Client: The target is the FeoA domain protein from Corynebacterium durum.

Target sequence: MGANAHSMDDFPLITVPIGNECVLSPINSDLIAPDIKRRLAELGLRPGVHVSVVQKTSGGGRVIRIHNTRYALDRRTASSIKVHSVKTGGEQ

Starting binder: MSRKEELIERVRKYGRLVEKKFGGKGPMYFIPPSFKRPVNVEEADSLSEEELEDLERFLKEILQ

Predicted starting complex, target first:
Amino acid sequence: MGANAHSMDDFPLITVPIGNECVLSPINSDLIAPDIKRRLAELGLRPGVHVSVVQKTSGGGRVIRIHNTRYALDRRTASSIKVHSVKTGGEQ
Amino acid sequence: MSRKEELIERVRKYGRLVEKKFGGKGPMYFIPPSFKRPVNVEEADSLSEEELEDLERFLKEILQ
């Protein structure tokens, strides 16, 4: 019996509503180019960290918070990040 | 004042304005597309002129 591993859980960070929390997804998706994986690693954006989306910037980027530290990301970096839900179905 | 010193002062000024605009506790780090690591404006003295120009441009975009 296989684990229930296939779901529609991963989605772009840029689709997360302002003020919501999410979790950085593992970077082994075929949708993420190797150059993007390297950039995310250089920035210290590790899979499994909890992220809050603080605000959108005028250039299409995002301000996010990890623990007590806020990060301002440009549009290309923010668009390349995939996340998943902190809690499945619990908010409704 | 030298060009680099003026860039540092503007970067610090703009960085603090961004921090105020978005509120919150703790430091804020900026990741301009040309940078290989996050930076806080307190690090401005250690950046090259090219890095300062890129960071200033990024900060001004955020303030718009």
């Amino acid at each position: 019996m296989g684990a229930n591993a296939h779901s529609m859980d991963d989605f772009p960070l840029i689709t997360v509503p302002i003020g919501n929390e999410c979790v950085l997804s593992p970077i082994n998706s075929d949708l993420i180019a190797p150059d993007i994986k390297r950039r995310l690693a250089e920035l210290g954006l590790r899979p499994g960290v909890h992220v809050s989306v603080v605000q959108k910037t005028s250039g299409g980027g995002r301000v996010i918070r990890i623990h007590n530290t806020r990060y301002a990301l440009d549009r290309r970096t923010a668009s390349s990040i995939k996340v998943h839900s902190v809690k499945t179905g619990g908010e409704q | 004042m030298s060009r680099k010193e003026e860039l540092i002062e503007r970067v610090r000024k703009y960085g603090r304005l961004v921090e105020k605009k978005f509120g919150g506790k703790g430091p804020m780090y900026f990741i301009p597309p040309s940078f290989k690591r996050p930076v806080n404006v307190e690090e401005a003295d250690s950046l090259s002129e090219e890095e300062l120009e890129d960071l200033e441009r990024f900060l001004k975009e955020i303030l718009q």

Consultant: Every structure and binding outcome here is a computed prediction, not a measurement.

Client: What would you expect from mutating the binder's tyrosine 29 to isoleucine and glutamate 61 to histidine?

Consultant: Expect much weaker binding. Ile29, on the binder's strand, keeps the backbone hydrogen bonds to target Arg70 and Ala72 but trades contact with Thr69 for Leu43. His61, in the binder's second helix, loses the hydrogen bond to target Ser58. Either mutation could be responsible.

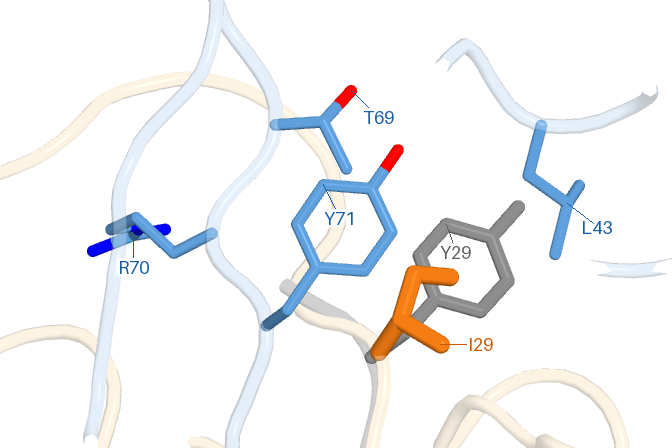
Tyrosine 29 to isoleucine, with the old side chain gray, the new one orange, and target Leu43, Thr69, Arg70 and Tyr71 blue. Only one of the repeated predictions is pictured each time, with dashes for its possible hydrogen bonds; only those that persist from model to model count as bonds in the text.

Client: What does glutamate 19 to asparagine do to affinity?

Consultant: Nothing meaningful; predicted affinity holds steady. Neither side chain at this first-helix position makes lasting contact with the target. The starting design remains our baseline.

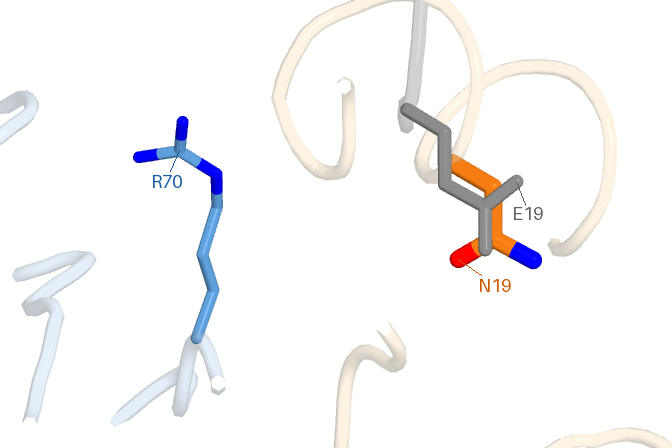
Glutamate 19 to asparagine, with target Arg70.

Client: Is the variant with isoleucine 31 to glutamate and arginine 37 to asparagine better, worse or the same as the baseline?

Consultant: Worse, as modelled. The binder's Ile31 rests against target Leu43, Tyr71 and Leu73. Glutamate gives up that hydrophobic patch and sits near the like charge of target Asp74, which probably outweighs its new salt bridge to Arg39. Binder position 37 is peripheral either way.

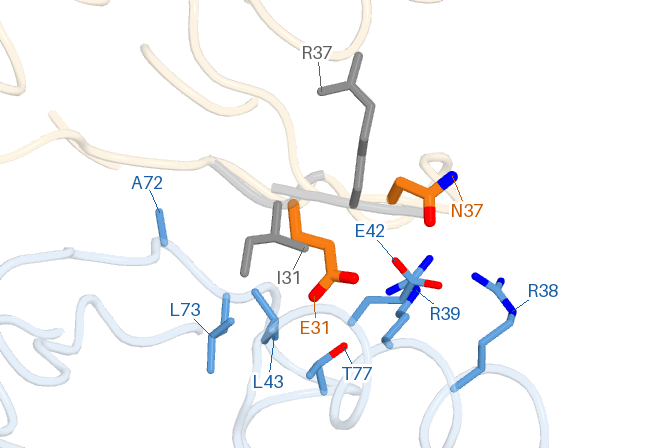
Isoleucine 31 to glutamate and arginine 37 to asparagine, with target Arg39, Glu42, Leu43 and Leu73.

Client: What would you expect from phenylalanine 58 to leucine with glutamate 61 to leucine?

Consultant: Expect weaker binding, likely. From the binder's second helix, Phe58 spans target Ala72, Leu73 and Asp74, whereas leucine reaches only Asp74. Binder Leu61 also lets go of the target's Ser58 and Gly59, so both mutations may loosen this helix's hold.

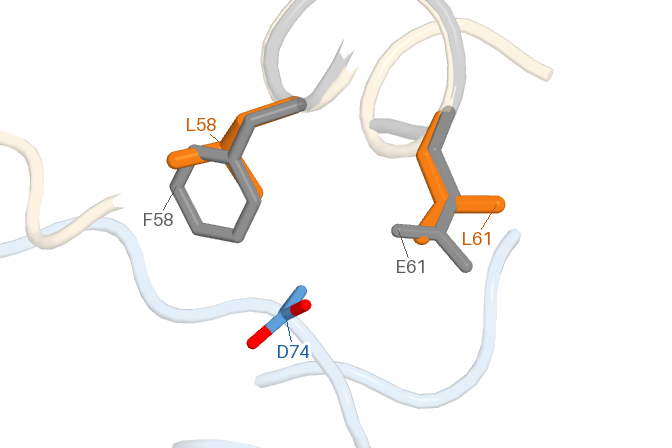
Phenylalanine 58 and glutamate 61 to leucine, with target Asp74.

Client: What do glycine 24 to methionine, lysine 36 to histidine and isoleucine 62 to tryptophan do to affinity?

Consultant: They lower predicted affinity sharply. Both loop positions stay marginal. Binder Ile62 meets target Thr57, while tryptophan also reaches Gly61, Arg62, Val63, Ala72 and Leu73. Crowding or the loss of a flexible glycine could hurt, but the contacts alone don't explain the drop.

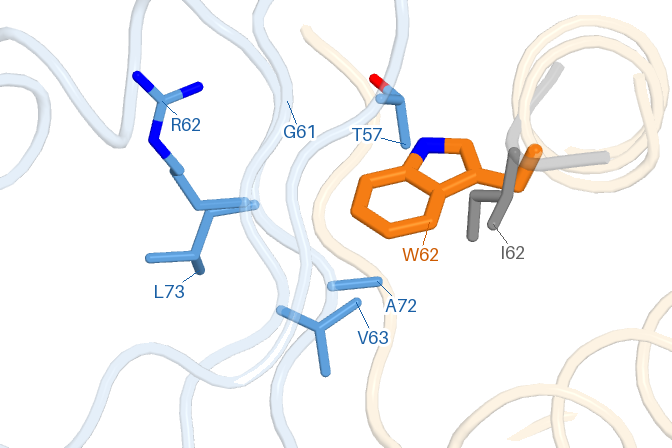
Isoleucine 62 to tryptophan, with target Thr57, Val63, Ala72 and Leu73.

Client: How does phenylalanine 30 to tryptophan with glutamate 61 to tyrosine compare with the baseline?

Consultant: It is predicted to be far worse. Binder Trp30 lies against target Ala72 as phenylalanine does, gaining no partner for its bulk. Tyr61 only brushes target Ser58 and Gly59, losing the hydrogen bond. The two effects can't be separated here.

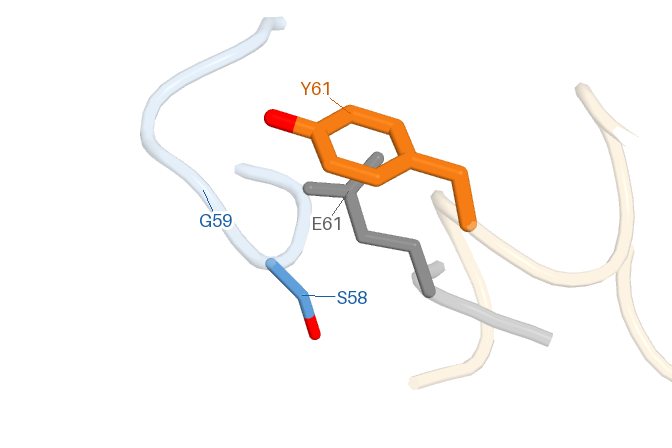
Glutamate 61 to tyrosine, with target Ser58 and Gly59.

Client: What should I expect from glycine 23 to serine, tyrosine 29 to glutamate and phenylalanine 30 to arginine?

Consultant: Expect weaker binding. Binder position 23 loses its backbone hydrogen bond to target Arg70, Glu29 exchanges target Thr69 for Leu43, and Arg30 scarcely reaches target Ala72. The strands still pair, but charged side chains probably suit this largely nonpolar surface less than aromatic ones.

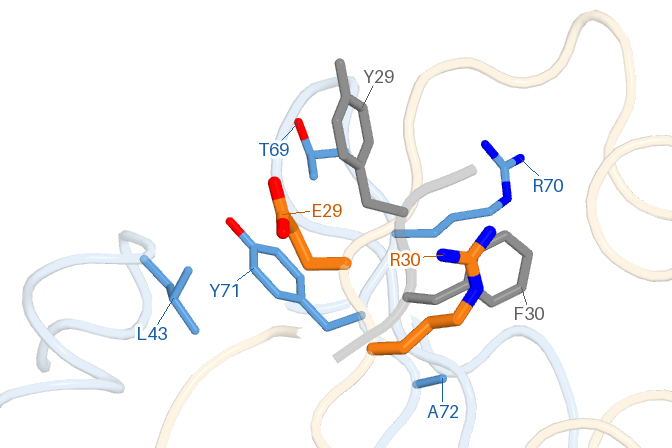
Tyrosine 29 to glutamate and phenylalanine 30 to arginine, with target Leu43, Thr69, Tyr71 and Ala72.

Client: What does phenylalanine 22 to leucine do?

Consultant: Modelled affinity holds steady. From the binder's first helix, leucine contacts target Gln55 and Val63 just as phenylalanine does, so the ring seems dispensable.

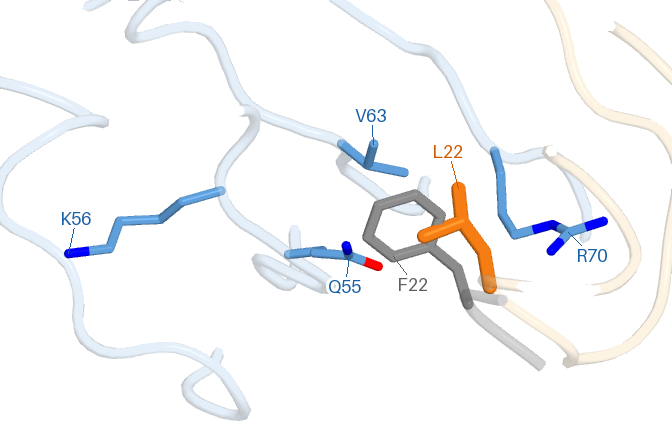
Phenylalanine 22 to leucine, with target Gln55 and Val63.

Client: Is phenylalanine 22 to leucine with lysine 25 to glutamate and phenylalanine 58 to methionine better, worse or the same?

Consultant: Better, by prediction, and this becomes the baseline. Flexible Met58 keeps the ring's contacts with target Ala72, Leu73 and Asp74. Leu22 now only skims the target, and Glu25, though marginal, may suit nearby target Arg70 better than a positive lysine. Elsewhere, binder Phe35 picks up target Ile36 and Thr77, and binder Glu61 pairs backbones with target Ser58. No single mutation can take the credit.

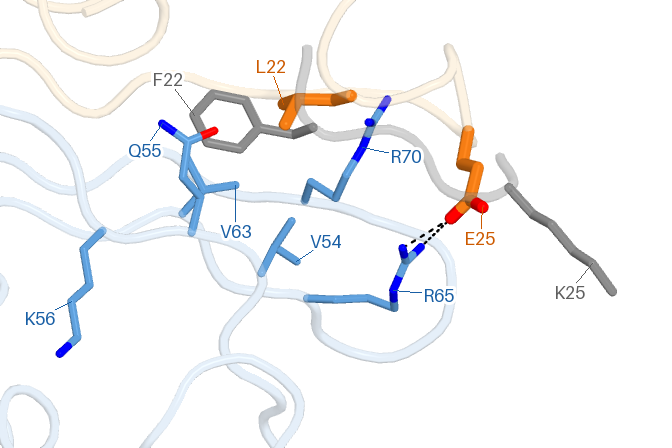
Phenylalanine 22 to leucine and lysine 25 to glutamate, with target Gln55, Val63 and Arg70.

Client: What would you expect from proline 33 to phenylalanine?

Consultant: Expect roughly unchanged binding. In the loop after the binder's strand, proline leans on target Asp74. Phenylalanine instead makes a backbone hydrogen bond there and lies against target Arg76, apparently an even exchange.

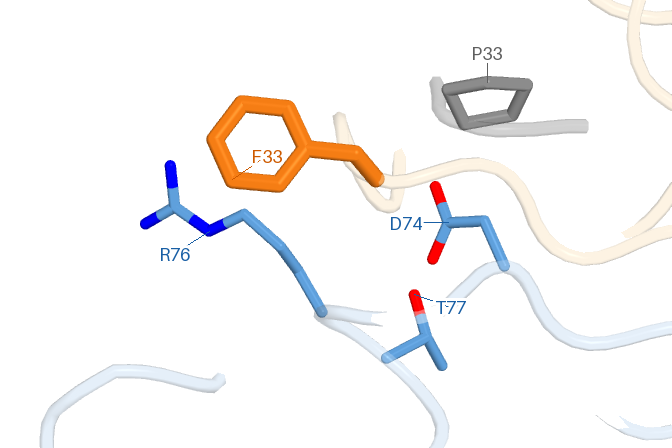
Proline 33 to phenylalanine, with target Asp74, Arg76 and Thr77.

Client: What do glutamate 25 to alanine, proline 33 to alanine and methionine 58 to tryptophan do to affinity?

Consultant: They lower it greatly in the prediction. Ala25 stays marginal, Ala33 makes a backbone hydrogen bond to target Asp74, and Trp58 keeps methionine's partners, while binder Phe35 loses target Ile36 and Thr77. Tryptophan may be too bulky, though the contacts don't establish that.

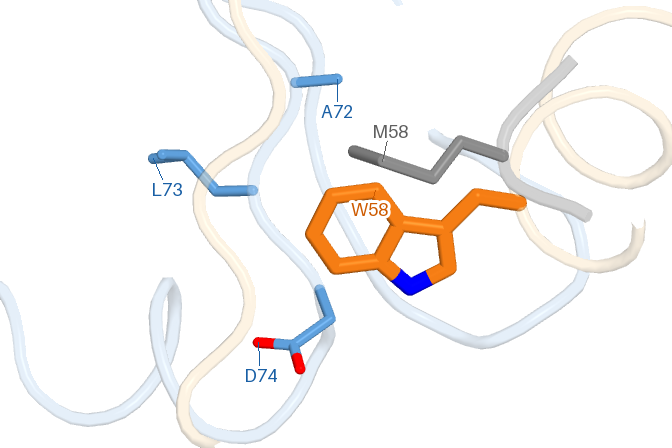
Methionine 58 to tryptophan, with target Ala72, Leu73 and Asp74.

Client: How does proline 32 to lysine with proline 33 to phenylalanine compare with the baseline?

Consultant: It is predicted to be better, and both mutations carry forward. Pro32 has no stable partner in the baseline, whereas lysine forms a salt bridge with target Asp74. Binder Phe33 meets target Arg76 and Thr77, and binder Ile31 extends the backbone pairing to Asp74. Since Phe33 alone changes little, the gain seems to need lysine, by itself or in combination.

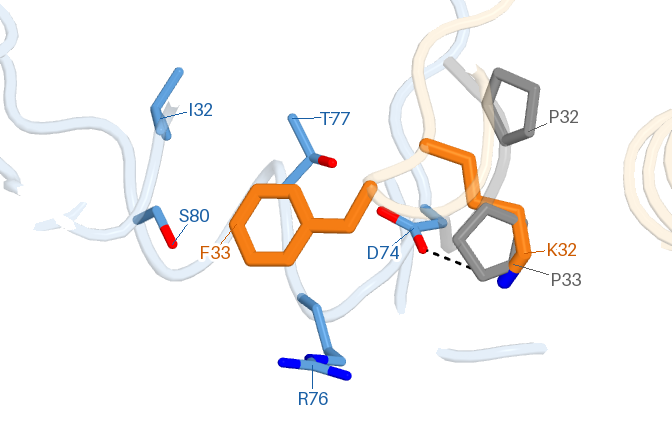
Proline 32 to lysine and proline 33 to phenylalanine, with target Asp74, Arg76 and Thr77.

Client: What would you expect from methionine 58 to threonine?

Consultant: Expect weaker binding, likely. Methionine covers target Ala72, Leu73 and Asp74, but threonine only grazes Ala72, and binder Lys32 loses its salt bridge. This short, polar side chain probably lacks the reach.

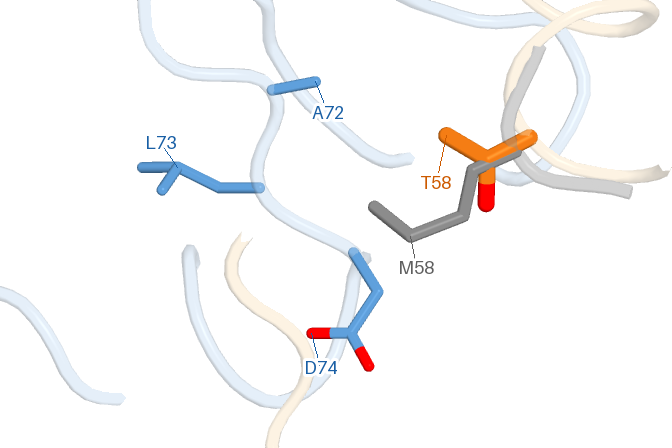
Methionine 58 to threonine, with target Ala72, Leu73 and Asp74.

Client: What do lysine 32 to arginine, lysine 36 to arginine and glutamate 61 to tyrosine do?

Consultant: Nothing meaningful to computed affinity. Binder Arg32 lacks the salt bridge to target Asp74, and position 36 stays peripheral. Tyr61 keeps the backbone bond to target Ser58 and nestles against it and Gly59. Either that compensates or the salt bridge matters little.

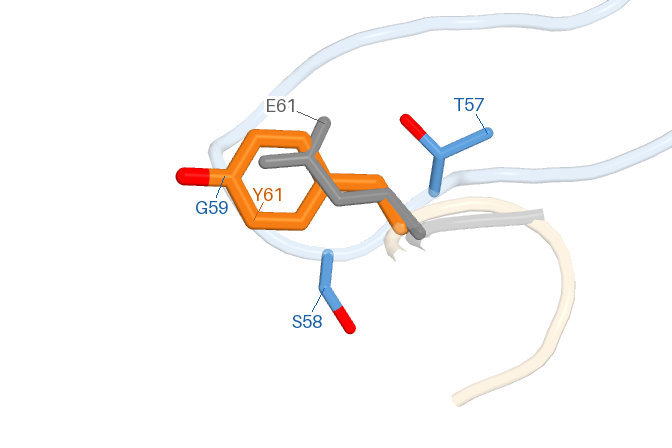
Glutamate 61 to tyrosine, with target Thr57, Ser58 and Gly59.

Client: Is the aspartate 54 to phenylalanine variant better, worse or the same?

Consultant: Better, as modelled, making it the new baseline. Asp54, in the binder's second helix, has no lasting target contact, while phenylalanine reaches target Asp74. Adding surface and removing a negative charge near that acid may both help. Binder Phe33 also leaves target Arg76 for hydrophobic Ile27 and Ile81, and gains a backbone hydrogen bond to Thr77.

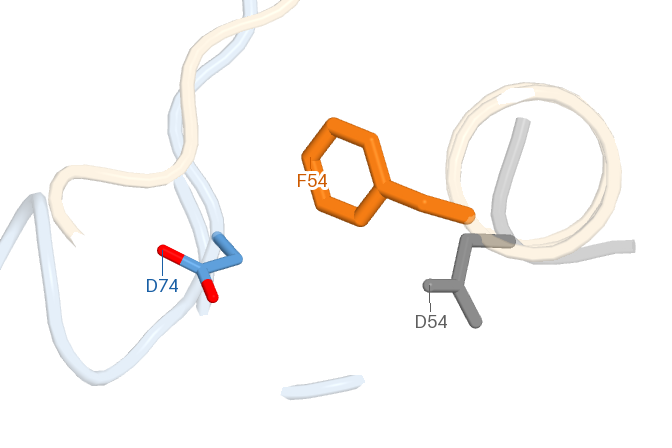
Aspartate 54 to phenylalanine, with target Asp74.

Client: What should I expect from proline 27 to asparagine, phenylalanine 35 to alanine and isoleucine 62 to glutamine?

Consultant: Expect weaker binding. Asn27 keeps the backbone bond to target Arg70 but loses proline's contact with Thr69. Position 35 stays marginal, and Gln62 retains target Gln55 and Val63. The cost may be partly indirect, as binder Met28 loses target Val63, Lys32 its salt bridge, and Phe33 target Ile27.

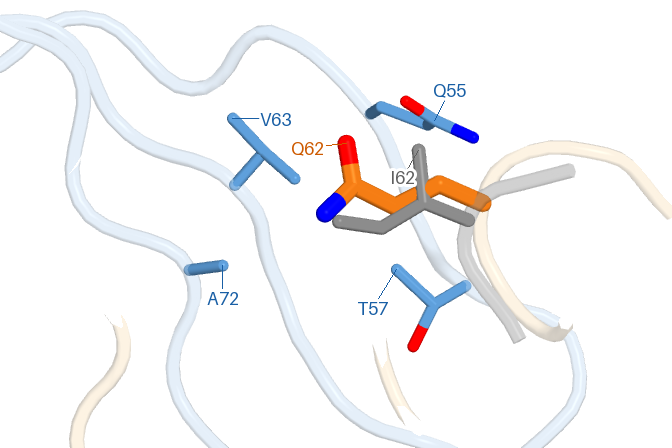
Isoleucine 62 to glutamine, with target Gln55 and Val63.

Client: What does asparagine 40 to arginine do to affinity?

Consultant: Predicted affinity hardly moves. Neither residue engages the target from this loop, although binder Ile31 loses its backbone bond to target Asp74.

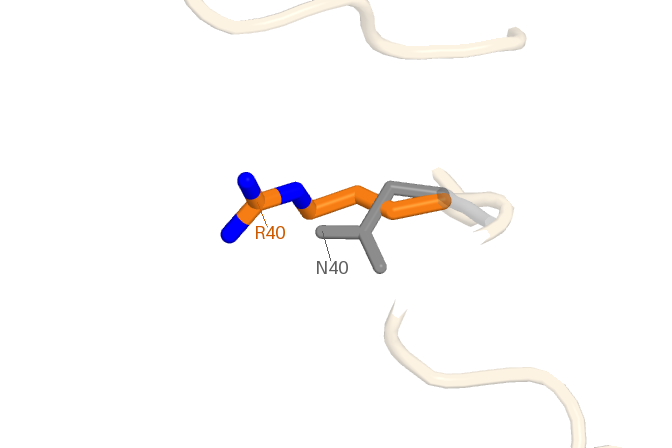
Asparagine 40 to arginine, with no target residue close enough to draw.

Client: How does methionine 28 to glutamate with valine 39 to leucine compare with the baseline?

Consultant: Far worse, by prediction. Met28, on the binder's strand, lies against target Val63 and Arg70, while glutamate holds neither. The binder shifts, and its Pro27 loses the backbone bond to Arg70. Binder position 39 has no steady target contact either way, so losing the hydrophobic methionine is the likelier cause, though it isn't isolated.

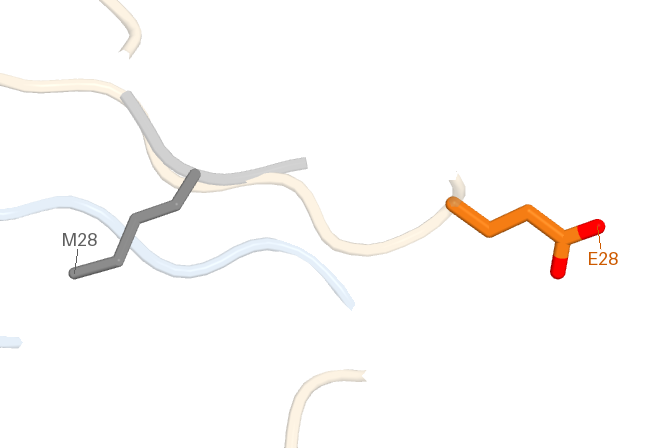
Methionine 28 to glutamate, with no target residue close enough to draw.

Client: What would you expect from phenylalanine 54 to aspartate with glutamate 61 to aspartate?

Consultant: Expect weaker binding. Binder position 54 loses target Asp74, and binder Phe33 loses target Ile27 and Thr77. Asp61 keeps the backbone bond to target Ser58 and adds another hydrogen bond to it, so undoing the earlier gain at 54 probably explains the decline.

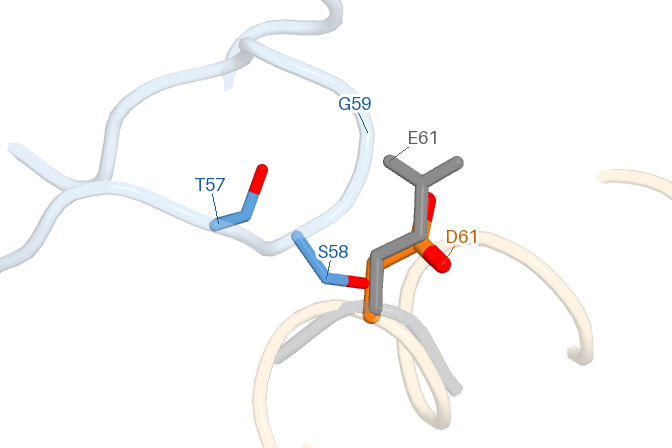
Glutamate 61 to aspartate, with target Thr57, Ser58 and Gly59.

Client: Which design is best overall?

Consultant: The baseline carrying Leu22, Glu25, Lys32, Phe33, Phe54 and Met58. It is predicted to bind far better than the start, with a confidently modelled interface.

Final sequence: MSRKEELIERVRKYGRLVEKKLGGEGPMYFIKFSFKRPVNVEEADSLSEEELEFLERMLKEILQ

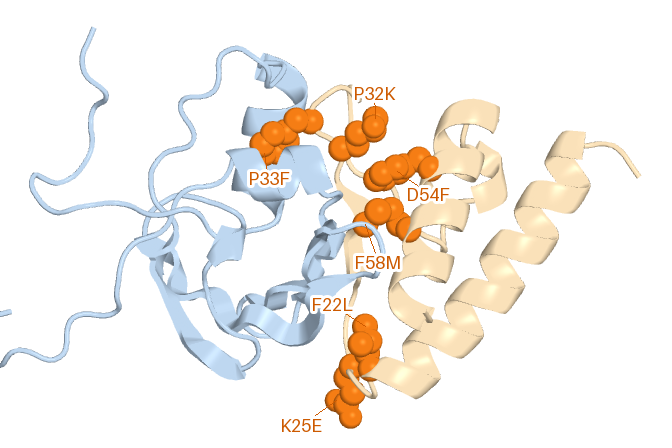
The final complex, with the target pale blue, the binder pale orange and the mutated side chains as orange spheres.

Client: What does this target want from a binder?

Consultant: The predictions favor backbone pairing between binder residues 27 to 31 and target Arg70, Ala72 and Asp74. Along that stretch they favor nonpolar or aromatic side chains: Pro27 against target Thr69, Met28 against Val63, Tyr29 against Leu43 and Tyr71, Phe30 against Ala72, and Ile31 against Leu40, Tyr71 and Leu73.

Around target Asp74, they favor phenylalanine at binder position 54, a long, flexible methionine at 58, and lysine at 32 together with Phe33, whose ring settles among target Ile27, Ile32, Leu40 and Ile81. Binder Pro38 covers the target helix from Ile36 to Leu43, and binder Ile62 meets target Val63. Position 61 seems to tolerate change when its backbone bond to target Ser58 survives.

They disfavor threonine at binder position 58. On the less certain evidence of combined mutations, they also disfavor charges at 28 to 31 and tryptophan at 30, 58 or 62.